# Reshaping a nanobody against a plasmid stabilization protein

The target is the plasmid stabilization system protein from Methanosaeta sp. PtaU1.Bin112.

Target sequence: MTPYRPALSKKLKAKMEKIYRKDRQLYDALMKKISEILNDPHHYKPLKHDLKGFYRVHIEKSFVMIFSVEENSNIVKFIDLDHHDEIYRRK

Starting nanobody, numbered sequentially: QVQLVESGGGSVQAGGSLRLSCAASGKPLRDYGVGWFRQAPGKEREGVAALSASIRYTYYADSVKGRFTVSLDNAKNTVYLQMNSLKPEDTALYYCAAKRLGFDDFDKPGDYDYWGQGTQVTVSA

Predicted complex (target, then binder):
Amino acid sequence: MTPYRPALSKKLKAKMEKIYRKDRQLYDALMKKISEILNDPHHYKPLKHDLKGFYRVHIEKSFVMIFSVEENSNIVKFIDLDHHDEIYRRK
Amino acid sequence: QVQLVESGGGSVQAGGSLRLSCAASGKPLRDYGVGWFRQAPGKEREGVAALSASIRYTYYADSVKGRFTVSLDNAKNTVYLQMNSLKPEDTALYYCAAKRLGFDDFDKPGDYDYWGQGTQVTVSA
Repeated sequence: MTPYRPALSKKLKAKMEKIYRKDRQLYDALMKKISEILNDPHHYKPLKHDLKGFYRVHIEKSFVMIFSVEENSNIVKFIDLDHHDEIYRRK
Repeated sequence: QVQLVESGGGSVQAGGSLRLSCAASGKPLRDYGVGWFRQAPGKEREGVAALSASIRYTYYADSVKGRFTVSLDNAKNTVYLQMNSLKPEDTALYYCAAKRLGFDDFDKPGDYDYWGQGTQVTVSA
């Protein structure tokens, strides 16, 4: 049972709708990672400096998801999904 | 296109139990957020319980936590609401609803695209 509620940005929802239609394997991997984060968001190490308060996790080899944790409300905000810099182009 | 049909409503005495069913046709509910809502006369429709199988998440309103359980039977494409320790204030018309990509806002009726006709639950003192 997860103690945190999810909240997804409009940008991430739009990307996920495209992924659902075009790449079901990536969609399933993303869903599994969201579930894992909701179960234990503090397993992950927060970013520092200008990105303080944000977290990133890798999805497969090519994607990075950004999220934040609002402890006062027990919410995990899933903010964006993007290709890791340069990784996709080199492949 | 998803079509939803609720069943299992009825009258029970306080302390009793009921199990509501929401059978879906058209699309598999495992890909949807599915919520149970209720509306008593003169009140606004409120979220009761919801689930997303995709992210393994369940939501319960504070008023029903510990008494109600939502679950999905993938094979029957049916969501259940097990209601235990029923109280007169649980009396309402109960609706099942579904939305694509159900990841948040599980208690917000405006976010749901598909609705059933409702099933009445009446709990007498």

All structures and binding outcomes here are computed, not measured.

## CDR2 and the target surface from Arg5 to Met31

The first mutant is Tyr57Phe/Leu101Glu/Asp105Glu. In the starting binder, Tyr57 rests on target Arg5 and Pro6, Leu101 lies against target Glu17, Tyr20 and Tyr27, and Asp105 grazes target Lys13. The mutant ranks far lower, with no reliable pose. A negative charge near target Glu17 is a plausible cause, though the substitutions are not separated.

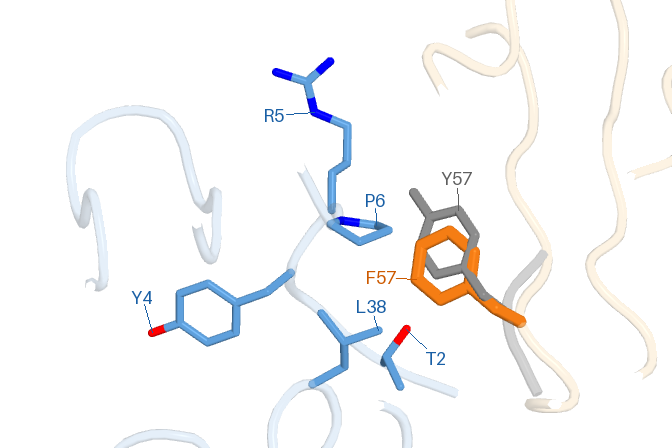
Tyr57Phe, overlaid on the earlier pose near target Arg5 and Pro6, with the old side chain gray, the new one orange and target residues blue. Each close-up shows one of several predicted models, with close polar atoms joined by dashes; the text counts only contacts that most of the models share.

Ser54Phe changes a small CDR2 residue that touches target Met31. Predicted affinity is much lower, and the binder cannot be placed with confidence. The site probably lacks room for a ring.

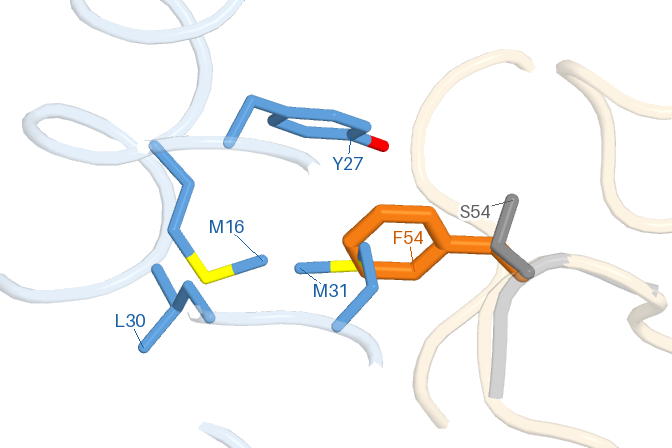
Ser54Phe, overlaid on the earlier pose beside target Tyr27 and Met31.

Tyr57Asn replaces the ring lying on target Arg5 and Pro6. The modelled interaction gets weaker. Asn57 hydrogen-bonds to the backbone of target Tyr4, which apparently does not repay the lost packing.

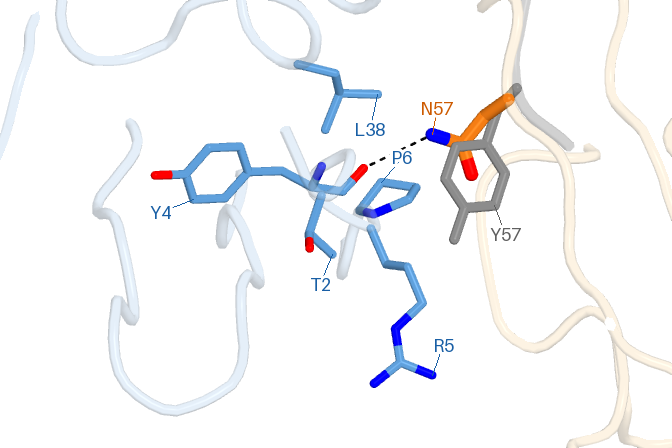
Tyr57Asn near target Tyr4, Arg5 and Pro6.

In Ser52Gly/Ser54Ala/Asp105Tyr, the old Ser52 has no steady partner, Ser54 meets target Met31, and Asp105 brushes target Lys13. This mutant ranks lower. Ala54 keeps its contact, Tyr105 skims target Arg5 and Pro6, and binder Arg100 gains target Tyr20, but binder Phe103 loses target Tyr27. Glycine may loosen the loop, although no one substitution can be blamed.

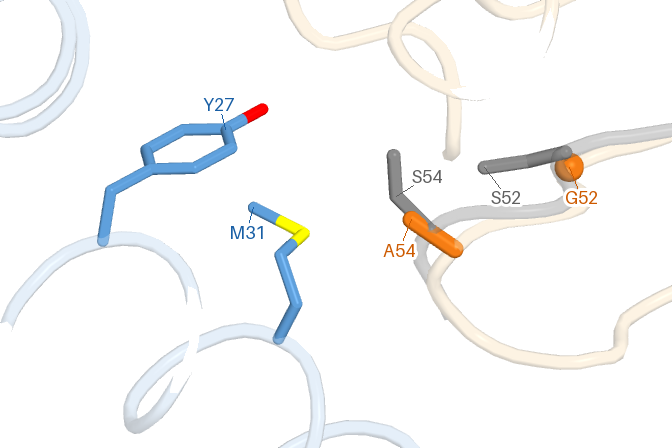
Ser54Ala and Ser52Gly with target Tyr27 and Met31.

Ser52Tyr alone enlarges the serine that has no steady contact. Predicted affinity is higher, making this the best design so far. Tyr52 reaches target Met31, and the favorable pairing of a ring with methionine likely helps. Binder Ile55, Arg100 and Leu101 gain target Leu38, Tyr20 and Leu8, respectively. Meanwhile binder Phe103 leaves target Met16 and Tyr27, and binder Asp104 loses its salt bridge to target Lys13.

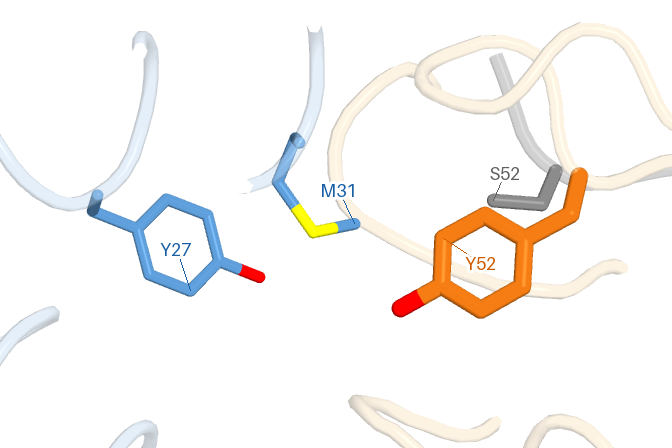
Ser52Tyr beside target Tyr27 and Met31.

## CDR3 between the target's strand and helices

Ser54Arg/Arg100Leu/Phe103Arg alters the serine on target Met31 and two CDR3 residues. Arg100 forms a salt bridge with target Glu17 and leans on target Tyr20, while Phe103 nestles among target Pro6, Ala7, Leu8, Met31, Ile34 and Phe78. The combination is expected to reduce affinity sharply. Arg54 gains a salt bridge to target Asp28 and Leu100 touches target Glu17 and Tyr20, but Arg103 makes only a backbone hydrogen bond with target Leu8. Losing the ring from that hydrophobic pocket probably outweighs the new charge pair.

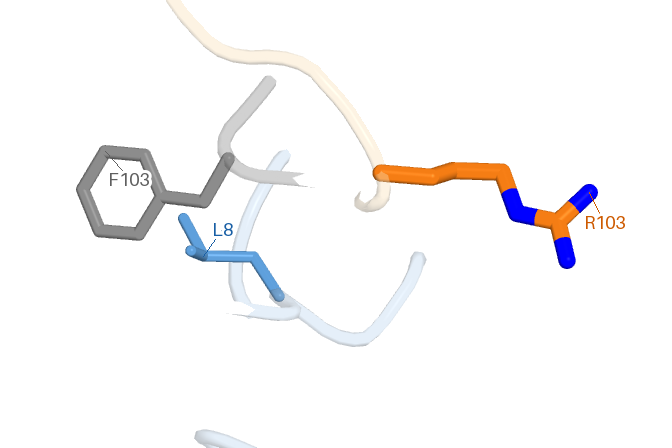
Phe103Arg near target Leu8, with the old binder overlaid on the new pose.

Tyr52Val/Arg100Leu/Phe103Gln changes the same CDR3 pair, along with the tyrosine on target Met31. The modelled interaction gets far weaker, and no dependable pose emerges. Polar glutamine seems a poor filler for the pocket, though the other substitutions may add to the loss.

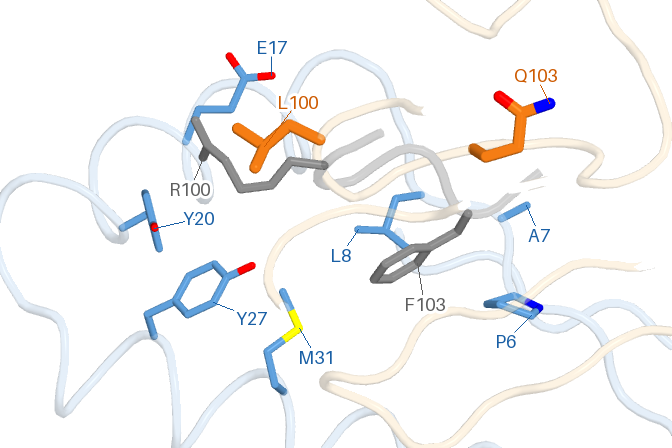
Phe103Gln and Arg100Leu with target Leu8, Glu17, Tyr20 and Met31.

Tyr57Phe/Lys99Gln/Arg100Phe replaces the tyrosine on target Arg5 and Pro6, a lysine with no steady contact, and the arginine paired with target Glu17. It ranks higher and becomes the best design so far. Phe57 keeps both partners, and Phe100 spreads across target Glu17, Tyr20 and Tyr27. Target Met31 trades binder Tyr52 for Leu101, while binder Phe103 and Asp104 lose target Phe78 and Ala7, respectively. Aromatic packing may compensate for the salt bridge, but the gain belongs to the set.

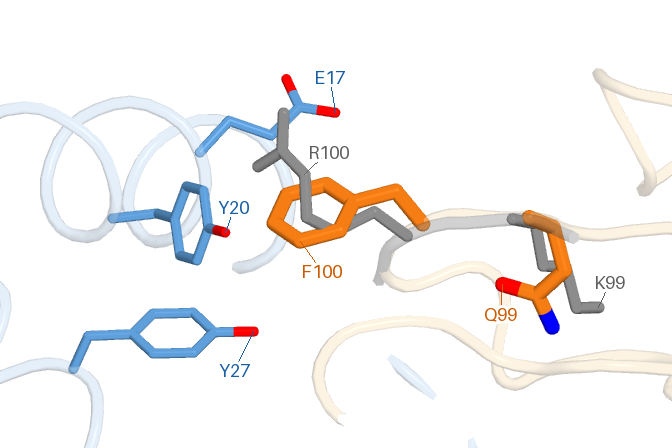
Arg100Phe and Lys99Gln with target Glu17, Tyr20 and Tyr27.

Ser54Gly/Thr58Ala/Asp104Glu affects the serine on target Met31, a threonine without a steady partner, and an aspartate hydrogen-bonded to target Arg5 and Leu8. It is predicted to be harmless but brings no gain, so it is not kept. Glu104 exchanges those bonds for packing on target Ala7. Gly54 only grazes target Met31, which regains binder Tyr52 and loses binder Leu101. These small shifts may cancel out.

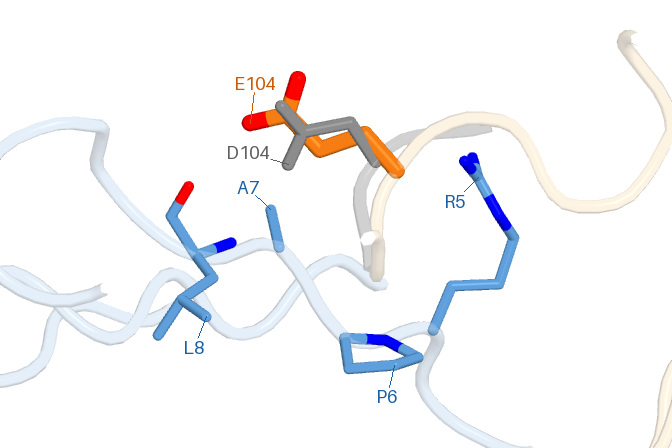
Asp104Glu along target Arg5, Pro6, Ala7 and Leu8.

## The aromatic contacts at target Pro6, Tyr20 and Tyr27

Phe57Tyr/Phe100Tyr/Asp105Thr adds hydroxyls to the ring on target Arg5 and Pro6 and the ring on target Glu17, Tyr20 and Tyr27. It also replaces an aspartate that skims target Arg5. Predicted affinity is lower. Tyr57 keeps its contacts, while Tyr100 gains a backbone hydrogen bond to target Lys13 but loses target Tyr27. Binder Leu101 also leaves target Met31, so poorer packing on that helix may be responsible.

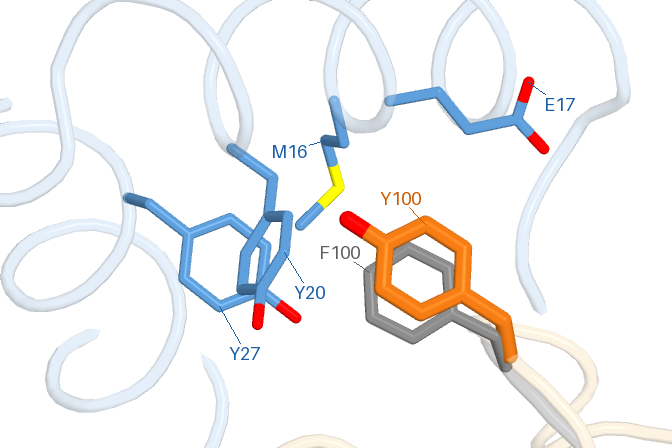
Phe100Tyr beside target Glu17, Tyr20 and Tyr27.

Phe57Tyr/Phe100Arg/Asp105Tyr starts from those same contacts and restores two original residues. The ranking hardly moves, and the best design so far stays. Arg100 touches only target Tyr20 and Tyr105 has no steady partner, while binder Tyr52 regains target Met31. This suggests that neither phenylalanine is essential, and cautions against crediting Phe100 alone for the earlier gain.

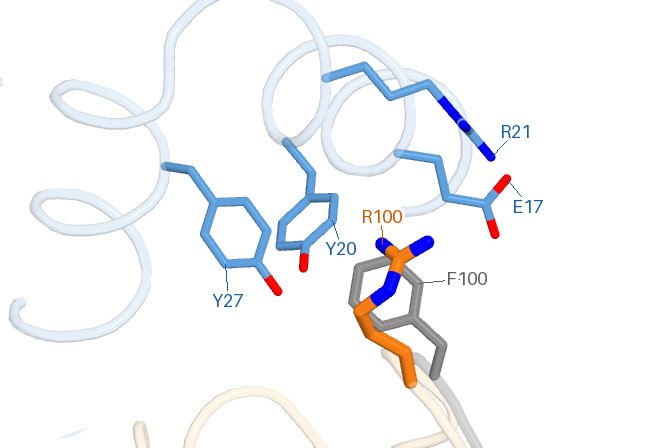
Phe100Arg among target Glu17, Tyr20, Arg21 and Tyr27.

## The hydrophobic center around target Leu8 and Met31

Ile55Gln/Leu101Ile/Phe103Glu changes the pocket phenylalanine and two aliphatic residues. Ile55 lies against target Pro6, Met31, Ile34, Ser35 and Leu38, and Leu101 against target Leu8, Lys13, Met16, Glu17, Tyr27 and Met31. The set is predicted to be very harmful and yields no trustworthy pose. Burying an amide and a charge against nonpolar surface is probably too costly.

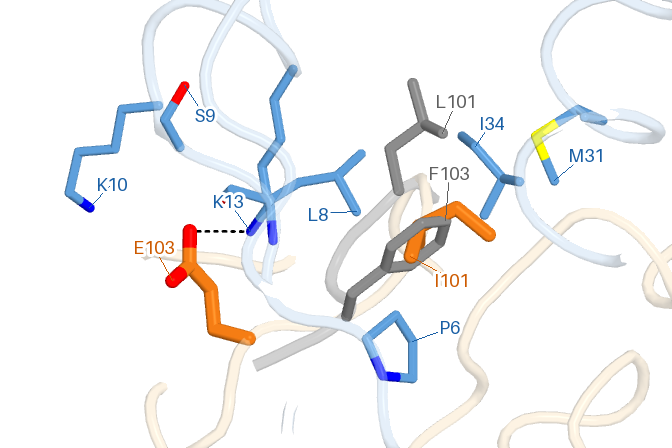
Leu101Ile and Phe103Glu with target Leu8, Lys13, Met31 and Ile34.

Ser54Asn/Phe57Tyr/Leu101Phe enlarges that leucine, the serine on target Met31 and the ring on target Arg5 and Pro6. It ranks far lower. Asn54 and Tyr57 keep their partners, but Phe101 loses target Leu8 while gaining a backbone hydrogen bond to target Lys13, and binder Phe100 loses target Tyr27. Crowding at 54 or 101 is possible, but these modest changes do not explain so large a drop.

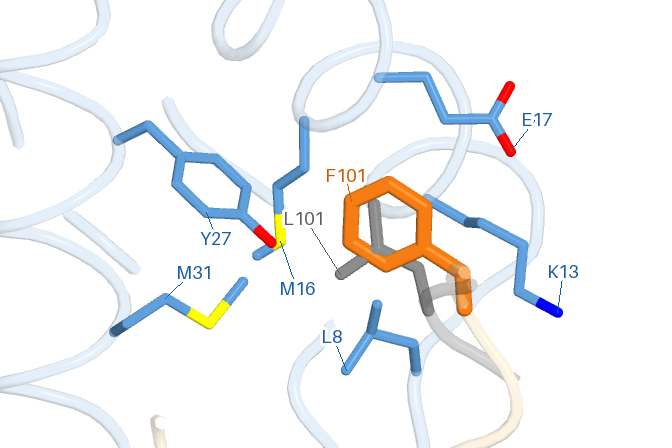
Leu101Phe among target Leu8, Lys13, Met16 and Tyr27.

## The loop flanks and neighboring core

In Gly33Arg/Asp104Glu/Phe106Pro, the old Gly33 of CDR1 has no steady contact, Asp104 hydrogen-bonds to target Arg5 and Leu8, and Phe106 touches target Pro6. The modelled interaction gets stronger, and all three substitutions are carried forward. Glu104 rests on target Ala7 and bonds to the backbone of target Leu8. Binder Tyr52 and Phe103 regain target Met31 and Phe78, respectively, while binder Ile55 loses target Pro6. Neither Arg33 nor Pro106 steadily touches the target. Since Asp104Glu appeared earlier in a neutral mutant, they may contribute by shaping the loops.

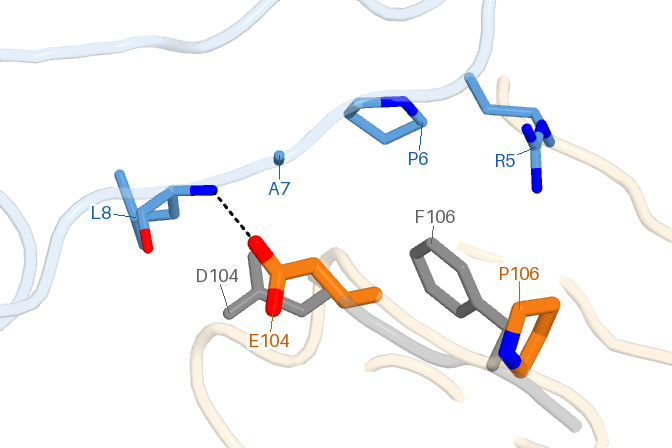
Asp104Glu and Phe106Pro along target Arg5, Pro6, Ala7 and Leu8.

Ser54Gly/Thr58Ala/Asp105Ala trims the serine on target Met31 and two residues without steady contacts. Predicted affinity is about the same, and the mutant is set aside. Gly54 just brushes target Met31, which binder Leu101 and Phe103 no longer touch, while binder Ile55 regains target Pro6. Neither alanine finds a partner, and the trimmed side chains seem to contribute little.

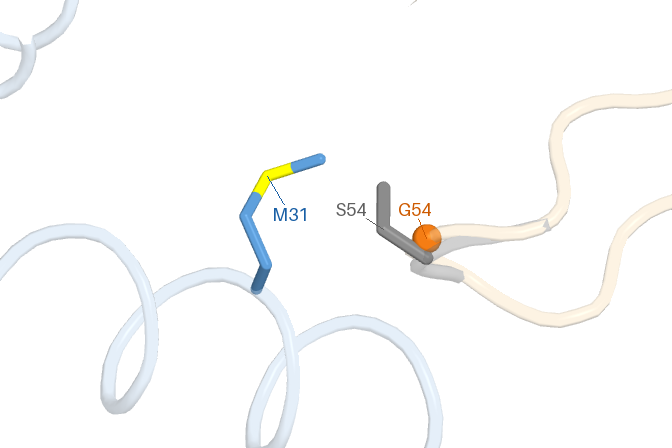
Ser54Gly next to target Met31.

Asp31Glu/Leu101Asp/Phe103Ile changes the central leucine and phenylalanine, both on target Leu8 and Met31, plus a CDR1 aspartate that hydrogen-bonds to target Tyr20 and pairs with target Arg24. It is expected to reduce affinity greatly, and no convincing pose remains. A carboxylate in the leucine's largely nonpolar site is a likely cause, though the other substitutions may share the blame.

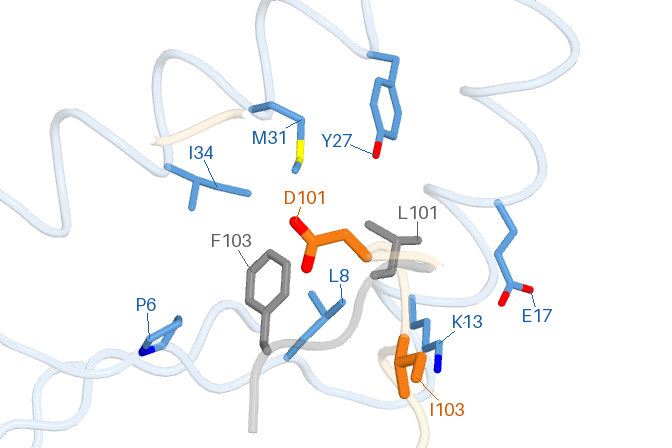
Phe103Ile and Leu101Asp, overlaid on the earlier pose near target Leu8, Glu17, Tyr27 and Met31.

## The whole interface

The best design overall carries Gly33Arg/Ser52Tyr/Tyr57Phe/Lys99Gln/Arg100Phe/Asp104Glu/Phe106Pro. It ranks far higher than the start and has a confidently predicted interface.

Final sequence: QVQLVESGGGSVQAGGSLRLSCAASGKPLRDYRVGWFRQAPGKEREGVAALYASIRFTYYADSVKGRFTVSLDNAKNTVYLQMNSLKPEDTALYYCAAQFLGFEDPDKPGDYDYWGQGTQVTVSA

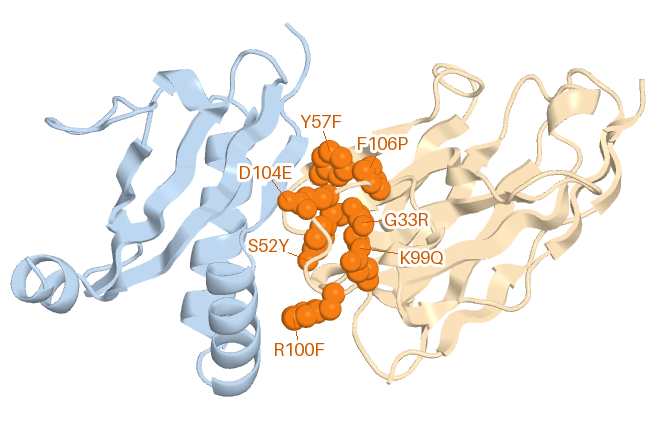
The final complex, with the target pale blue, the binder pale orange and side chains that differ from the start as orange spheres.

The predictions favor a hydrophobic core of binder Ile55, Leu101 and Phe103 over target Leu8, Met31 and Ile34. Around it, they favor tyrosine at binder position 52 near target Met31, serine or glycine at 54, and an aromatic ring at 57 over target Arg5 and Pro6. Position 100 accepts phenylalanine or arginine against target Tyr20. Acidic binder residues supply polar contacts, from 31 to target Arg24 and from 104 to the backbone of target Leu8.

The predictions argue against bulk at 54 and against losing the ring at 57. Above all, they disfavor charged, polar or reshaped side chains at 101 and 103: every mutant altering either ranks far lower, although each also carries other substitutions.